The target was a cytoplasmic protein from Actinomycetes.

Target sequence: MTREDVLETCAGLPATTDERPFGPETAVAKVVGRVFAITPLDGEVRVTLKVAPPHGEALVREHDWIVPGYHMNKRHWITVTVGPESDPRLVEDLIVNSYDLVVAGLPRHRRP

Starting nanobody, numbered sequentially rather than by an antibody scheme: ELQLVESGGGLVQAGGSLTVSCAASGFIIRLIYMGWSRQAPGKERELVAGIRGGGEIEYADTVKGRFTISRDNAKNTLYLQMNSLKPEDTAMYYCARINTAGRGGRPEFAYWGQGTQVTVSG

This is the structural model for those sequences.
Amino acid sequence: MTREDVLETCAGLPATTDERPFGPETAVAKVVGRVFAITPLDGEVRVTLKVAPPHGEALVREHDWIVPGYHMNKRHWITVTVGPESDPRLVEDLIVNSYDLVVAGLPRHRRP
Amino acid sequence: ELQLVESGGGLVQAGGSLTVSCAASGFIIRLIYMGWSRQAPGKERELVAGIRGGGEIEYADTVKGRFTISRDNAKNTLYLQMNSLKPEDTAMYYCARINTAGRGGRPEFAYWGQGTQVTVSG
Repeated sequence: MTREDVLETCAGLPATTDERPFGPETAVAKVVGRVFAITPLDGEVRVTLKVAPPHGEALVREHDWIVPGYHMNKRHWITVTVGPESDPRLVEDLIVNSYDLVVAGLPRHRRP
Repeated sequence: ELQLVESGGGLVQAGGSLTVSCAASGFIIRLIYMGWSRQAPGKERELVAGIRGGGEIEYADTVKGRFTISRDNAKNTLYLQMNSLKPEDTAMYYCARINTAGRGGRPEFAYWGQGTQVTVSG
């Protein structure tokens, strides 16, 4: 699974924008103005995603390639390192799960 | 507008074949996990077939070898070819976005359409 695959999974979801609010080195995927994925554009392939706290705690415990989120509320965000040890199916599913959590937090009339 | 529209259902004899389709808008189906679920009266909705953004395909054991999922990315349309149909395949068939990231890995279905009825007689 490549950085491009991570970015494409984000782009496949409705009403997604790809932005650079923190400078050119970091891609930020938003849905209706709300962040659901943060992907550095250099270095290791990583994605920072929203998660329900009990689910995030279990993921961090179960997988060495998942840690509490960098620069985000660590109870609600995880950072996933994509590489030989990661499961690409789980990474894809976690991206979609983050999107769904963010959409669920929107007023119903603003949801895509 | 976000929409999934299933079509192609109908009445078919046991041993027959049928193709159902799902026209999608608002999703780019080649980039996300999409598939078919079905629900027979009095039963839980179950995954029938799914195709991931990378092209990996999964089938329920009960349909493996008989059903084929495919997609036309240019038309943003998902298909399920059903061969060797049995009365047990009678159900409402739904196109849906699939997610298995939840605890236990159980499939969850979102953004399903109104469904298309498949009835296998006899």

Every structure and outcome here was computed, not measured.

## Candidate 1: two glycines in CDR2

Gly53→Ser and Gly54→Arg added side chains to a nanobody with no reliably modelled pose. Against the target, the variant was predicted to perform far better than the start, and it became the incumbent. Ser53 hydrogen-bonded to target Glu92, and Arg54 formed a salt bridge with target Asp5. Engaging these acids probably anchored the loop, though neither edit was tested alone.

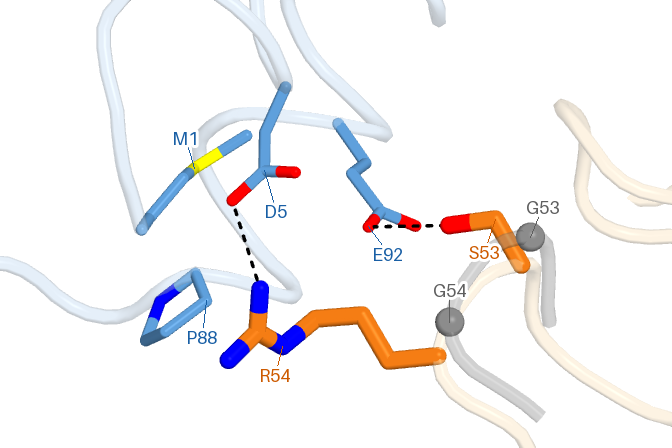
Gly53→Ser and Gly54→Arg near target Asp5 and Glu92, with old side chains gray, new ones orange and target residues blue. Throughout, dashed lines are the polar contacts of just the one model drawn; some don't hold up in repeat predictions, and the text doesn't count them.

## Candidate 2: Leu31 and Arg103

Leu31→Val shortened a CDR1 residue resting on target Glu8 and Gly12, while Arg103→Glu reversed a CDR3 charge with no lasting partner. The pair was favorable for predicted binding, and both edits were kept. Val31 retained those contacts and added packing and a backbone hydrogen bond to target Thr9, while binder Arg52 gained a salt bridge to target Glu92. Glu103 found no partner, so a snugger valine is a plausible but unproven explanation.

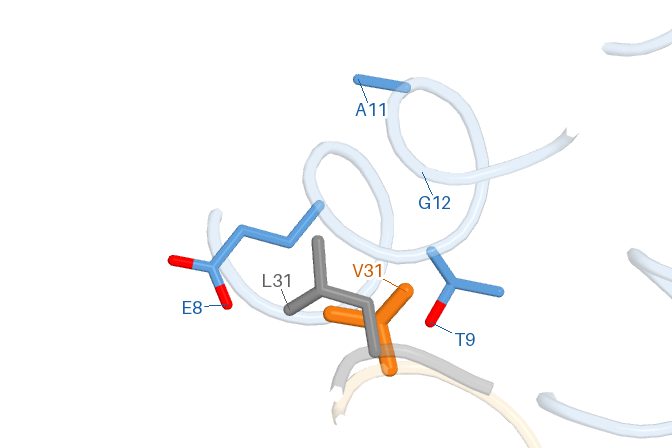
Leu31→Val beside target Glu8, Thr9 and Gly12.

## Candidate 3: a ring at 99

Asn99→Phe replaced a CDR3 residue that touched target Asp93 and Val96 and hydrogen-bonded to Asp93's backbone. The change seemed to hurt predicted binding badly and was dropped. Phe99 lay against target Asp100 in a shifted pose, and the recently gained bonds to target Thr9 and Glu92 vanished. The ring probably could not fit where the small amide had.

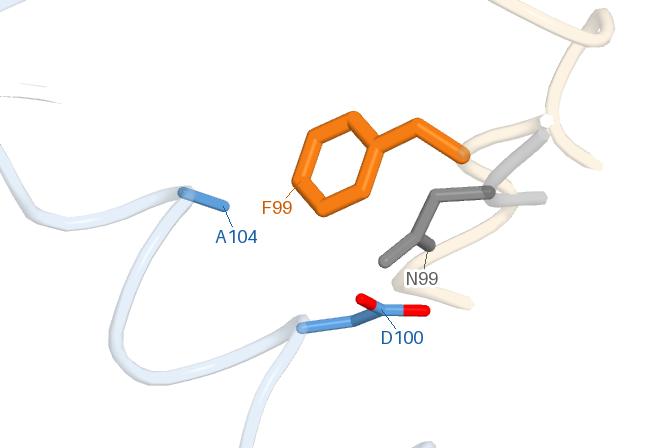
Asn99→Phe near target Asp100 and Ala104, with the old binder laid onto the new pose.

## Candidate 4: Val31 and Ala101

Val31→Asn altered the contact with target Glu8, Thr9 and Gly12. Ala101→Arg enlarged a CDR3 residue nestled against target Asp93, Leu94 and Asn97, its backbone bonded to target His55. When modelled, the binder fell far short of the incumbent, which stayed. No reliable pose emerged, so lost nonpolar packing at 31 and crowding at 101 are only guesses.

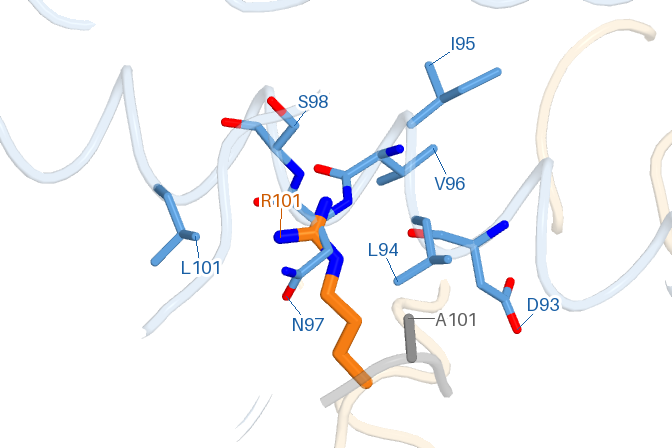
Ala101→Arg laid onto the earlier pose, near target Asp93, Leu94 and Asn97.

## Candidate 5: Gly26 and Ile28

In CDR1, Gly26→Phe changed a residue grazing target Pro14 and Ala15, and Ile28→Lys changed one holding target Gly12 through packing and a backbone-to-backbone hydrogen bond. With both edits, the nanobody was expected to bind worse, so neither was kept. Lys28 preserved those contacts and Phe26 only brushed Pro14. Packing on target Arg89, Leu94 and Val96 was lost elsewhere, for no obvious local reason.

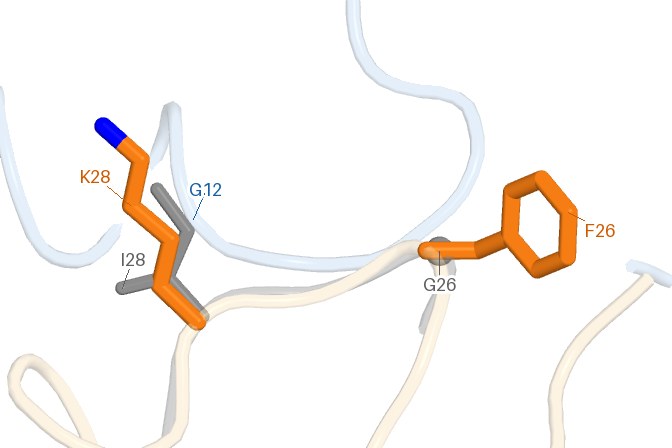
Gly26→Phe and Ile28→Lys with target Gly12.

## Candidate 6: histidine at 102

Gly102→His added a ring where CDR3 skimmed target His55. In the model, this made the binder about as sticky as before, and glycine stayed. Histidine also only skimmed His55, suggesting that it added little to the interface.

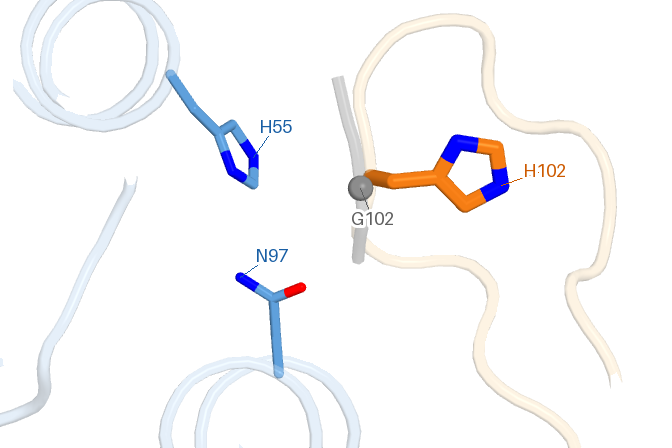
Gly102→His near target His55 and Asn97.

## Candidate 7: leucine at 101

Ala101→Leu extended the side chain facing target Asp93, Leu94 and Asn97. The variant was predicted to perform better than the incumbent and replaced it. Leu101 packed against all three and against target His55, and binder Glu56 gained a salt bridge to target Arg89. Fuller packing apparently outweighed the loss of hydrogen bonds to His55 and the Asp93 backbone.

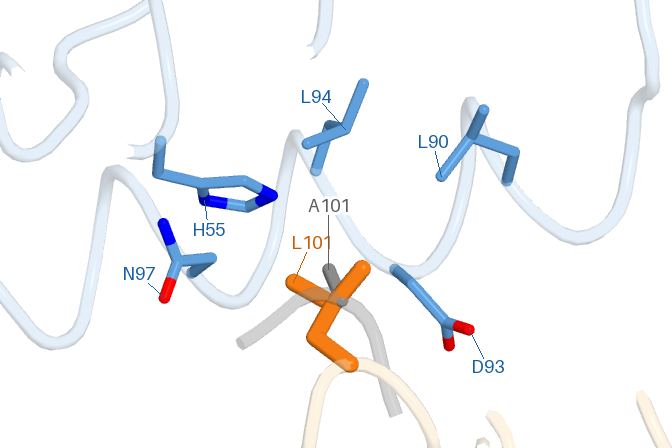
Ala101→Leu among target His55, Asp93, Leu94 and Asn97.

## Candidate 8: arginine at 31

Val31→Arg put a positive charge where valine met target Glu8, Thr9 and Gly12. The edit was strongly unfavorable for predicted binding and was discarded. Arg31 kept the backbone hydrogen bond but stopped packing against Thr9, and it formed no salt bridge with Glu8. Shape seemed to matter more here than opposite charge.

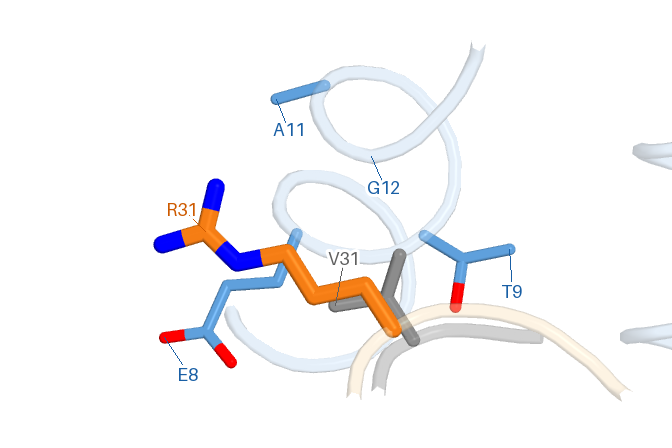
Val31→Arg beside target Glu8, Thr9 and Gly12.

## Candidate 9: serine and glutamate in CDR1

Ile28→Ser and Val31→Glu made two residues polar, the first on target Gly12 and the second on target Glu8, Thr9 and Gly12. The changes seemed to hurt greatly in the prediction and were dropped. Ser28 scarcely reached Gly12, Glu31 sat close to the like-charged Glu8, and binder Arg30 lost its salt bridge to that acid. Repulsion and lost packing may both have contributed.

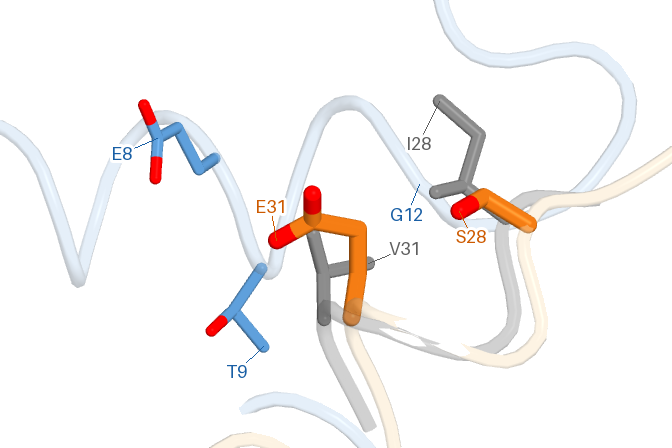
Ile28→Ser and Val31→Glu near target Glu8, Thr9 and Gly12.

## Candidate 10: Tyr33 and Arg52

Tyr33→Arg replaced a residue in faint contact with target Glu92 and Asp93. Arg52→Tyr replaced one that salt-bridged both and hydrogen-bonded to target Arg89's backbone. Assessed computationally, the binder greatly underperformed the incumbent, which stayed. Arg33 made only a backbone hydrogen bond to Glu92, and Tyr52 merely leaned on Arg89. The relocated charge apparently could not replace the lost salt bridges.

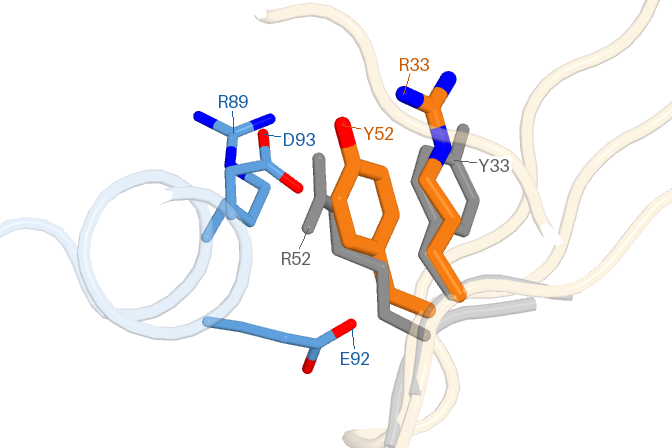
Tyr33→Arg and Arg52→Tyr near target Arg89, Glu92 and Asp93.

## Candidate 11: two amides

Ile28→Gln changed the residue on target Gly12, and Tyr33→Asn the one grazing target Glu92 and Asp93. With these edits, the nanobody was expected to bind far worse, and both were set aside. Gln28 kept its hold and Asn33 hydrogen-bonded to Asp93. The cost may have come from elsewhere: binder Val31 loosened from target Glu8 and Thr9, and binder Arg52 lost its bridge to Glu92.

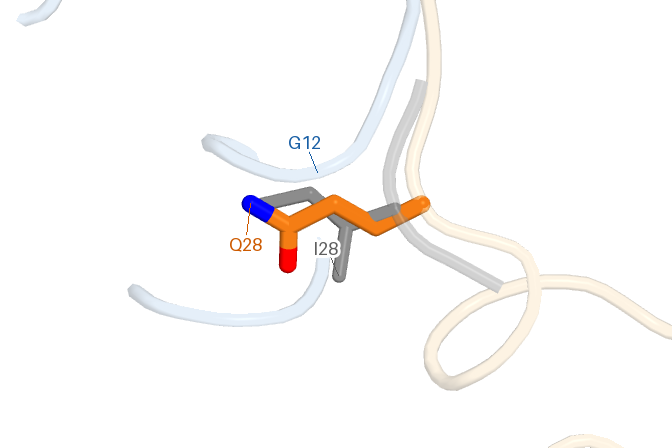
Ile28→Gln beside target Gly12.

## Candidate 12: Ile28 and Leu101

Ile28→Thr trimmed the side chain on target Gly12, while Leu101→Ala trimmed the one on target His55, Asp93, Leu94 and Asn97. Together they rendered the modelled binder less sticky and were not kept. Thr28 retained only its backbone bond, and Ala101 touched only Asp93. Lost packing at 101 would agree with candidate 7.

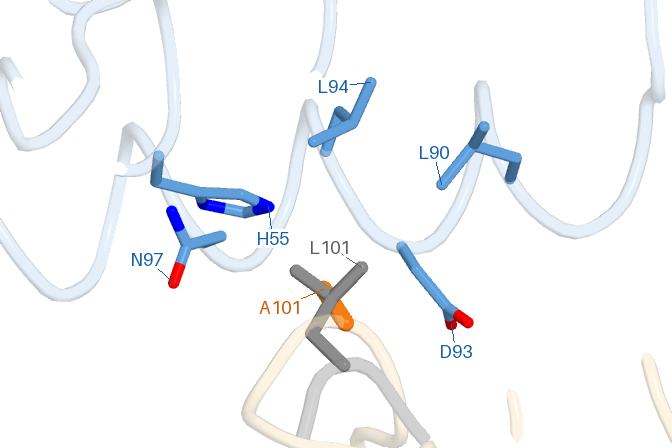
Leu101→Ala among target His55, Asp93, Leu94 and Asn97.

## Candidate 13: threonine and proline in CDR1

Ile28→Thr returned with Val31→Pro, in the stretch covering target Glu8, Thr9 and Gly12. The variant was predicted to perform roughly on par with the incumbent, which remained. Both residues kept their backbone hydrogen bonds but stopped packing against Gly12. Pro31 still lay against Glu8 and Thr9, suggesting that another compact, nonpolar residue could stand in for valine.

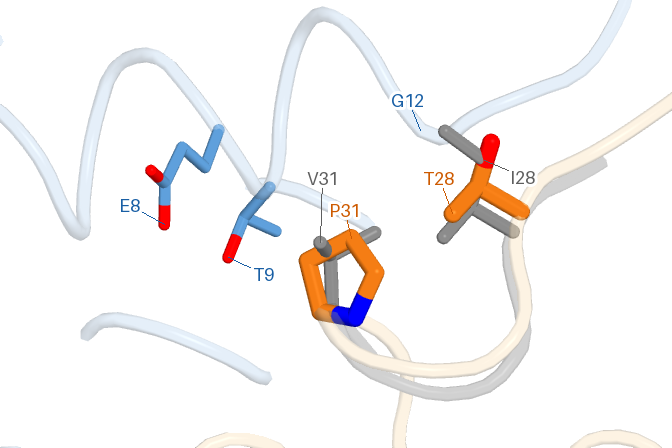
Ile28→Thr and Val31→Pro near target Glu8, Thr9 and Gly12.

## Candidate 14: two aromatics

Val31→Tyr enlarged the residue on target Glu8, Thr9 and Gly12, and Glu56→Trp replaced a salt-bridge partner of target Arg89. The pair was highly unfavorable for computed binding and was discarded. Tyr31 lost the Thr9 packing, while Trp56 rested on target Pro88 and Arg89 without pairing charges. Either loss could have mattered.

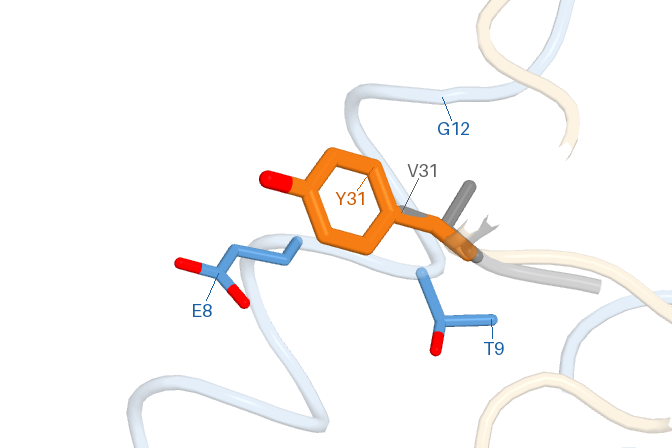
Val31→Tyr beside target Glu8, Thr9 and Gly12.

## Candidate 15: threonine at 32

Ile32→Thr changed a CDR1 residue that, in the incumbent, sat against target Leu13. The change seemed to hurt predicted binding severely, so isoleucine stayed. Thr32 made only glancing contact with target Leu13, Glu92 and Val96, probably being too small and polar to cover the leucine.

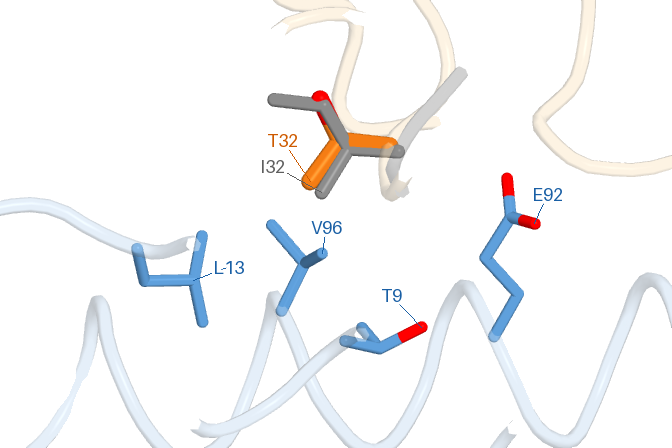
Ile32→Thr near target Leu13, Glu92 and Val96.

## Candidate 16: threonine at 53

Ser53→Thr added a methyl group to a residue that hydrogen-bonded to target Glu92 through both backbone and side chain. When modelled, the binder fell far behind the incumbent and was dropped. Thr53 touched Glu92 and kept the side-chain bond but lost the backbone one, and binder Arg52 lost its hydrogen bond to target Arg89. The branch may have crowded a tight fit.

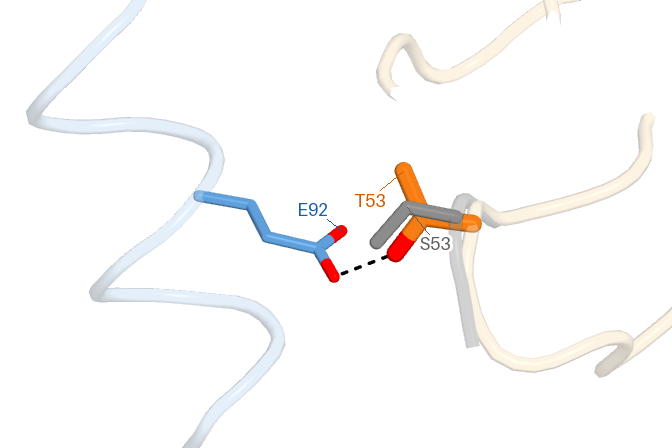
Ser53→Thr beside target Glu92.

## Candidate 17: Ser53 and Arg54

Ser53→Thr, at target Glu92, was joined by Arg54→Gln, replacing a residue that touched target Met1 and salt-bridged target Asp5. With both made, the nanobody was expected to bind far worse, and neither was kept. Gln54 hardly reached Asp5, a plausible cost. Thr53 kept both Glu92 bonds this time, so a broken hydrogen bond may not fully explain threonine's earlier penalty.

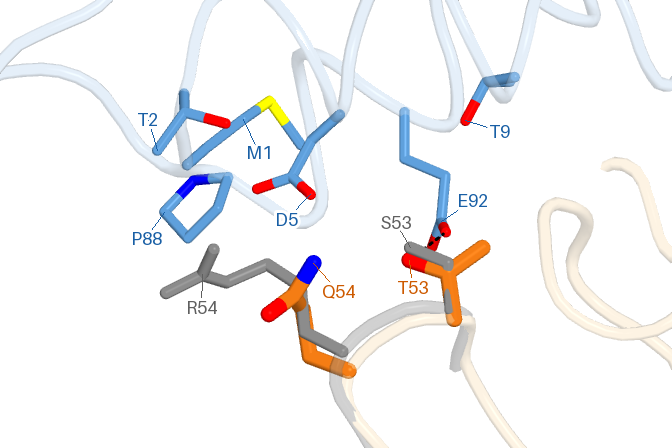
Ser53→Thr and Arg54→Gln near target Met1, Asp5 and Glu92.

## Candidate 18: lysine at 97

Arg97→Lys changed a CDR3 residue that lay on target Val96 and salt-bridged target Asp100. It left the modelled binder less sticky, so arginine stayed. Lys97 kept the bridge but packed against target Leu13 instead. Arginine's broad, flat tip probably offered a fit that charge alone could not.

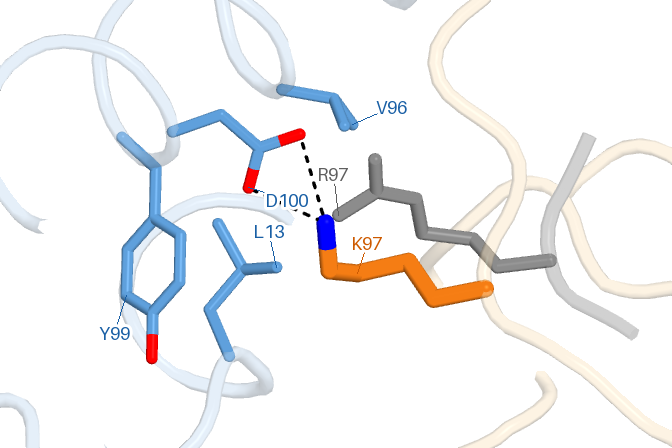
Arg97→Lys near target Leu13, Val96 and Asp100.

## What the predictions favored

The best design was candidate 7, predicted to bind far better than the start, with a confidently modelled interface. It carried Leu31→Val, Gly53→Ser, Gly54→Arg, Ala101→Leu and Arg103→Glu.

Final sequence: ELQLVESGGGLVQAGGSLTVSCAASGFIIRVIYMGWSRQAPGKERELVAGIRSRGEIEYADTVKGRFTISRDNAKNTLYLQMNSLKPEDTAMYYCARINTLGEGGRPEFAYWGQGTQVTVSG

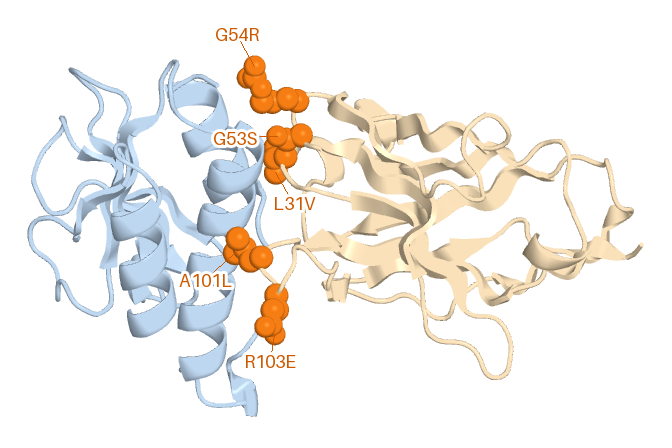
The final complex, with the target pale blue, the binder pale orange and side chains that differ from the start as orange spheres.

The predictions favored arginines facing the target's acids: binder Arg30 at Glu8, Arg52 at Glu92 and Asp93, Arg54 at Asp5, and Arg97 at Asp100. Binder Glu56 and Glu58 answered target Arg89, and a small serine at binder position 53 suited target Glu92.

They also favored nonpolar side chains sized to their sites. In the binder, that meant isoleucine at 28 on target Gly12, compact valine or perhaps proline at 31 on target Thr9, isoleucine at 32 on target Leu13, and leucine at 101 reaching target His55 and Leu94.

Single edits argued against arginine at binder position 31, phenylalanine at 99, threonine at 32 or 53, and lysine at 97. Paired edits warned, less specifically, against acidic or aromatic residues at 31 and against removing the charges at 52, 54 or 56.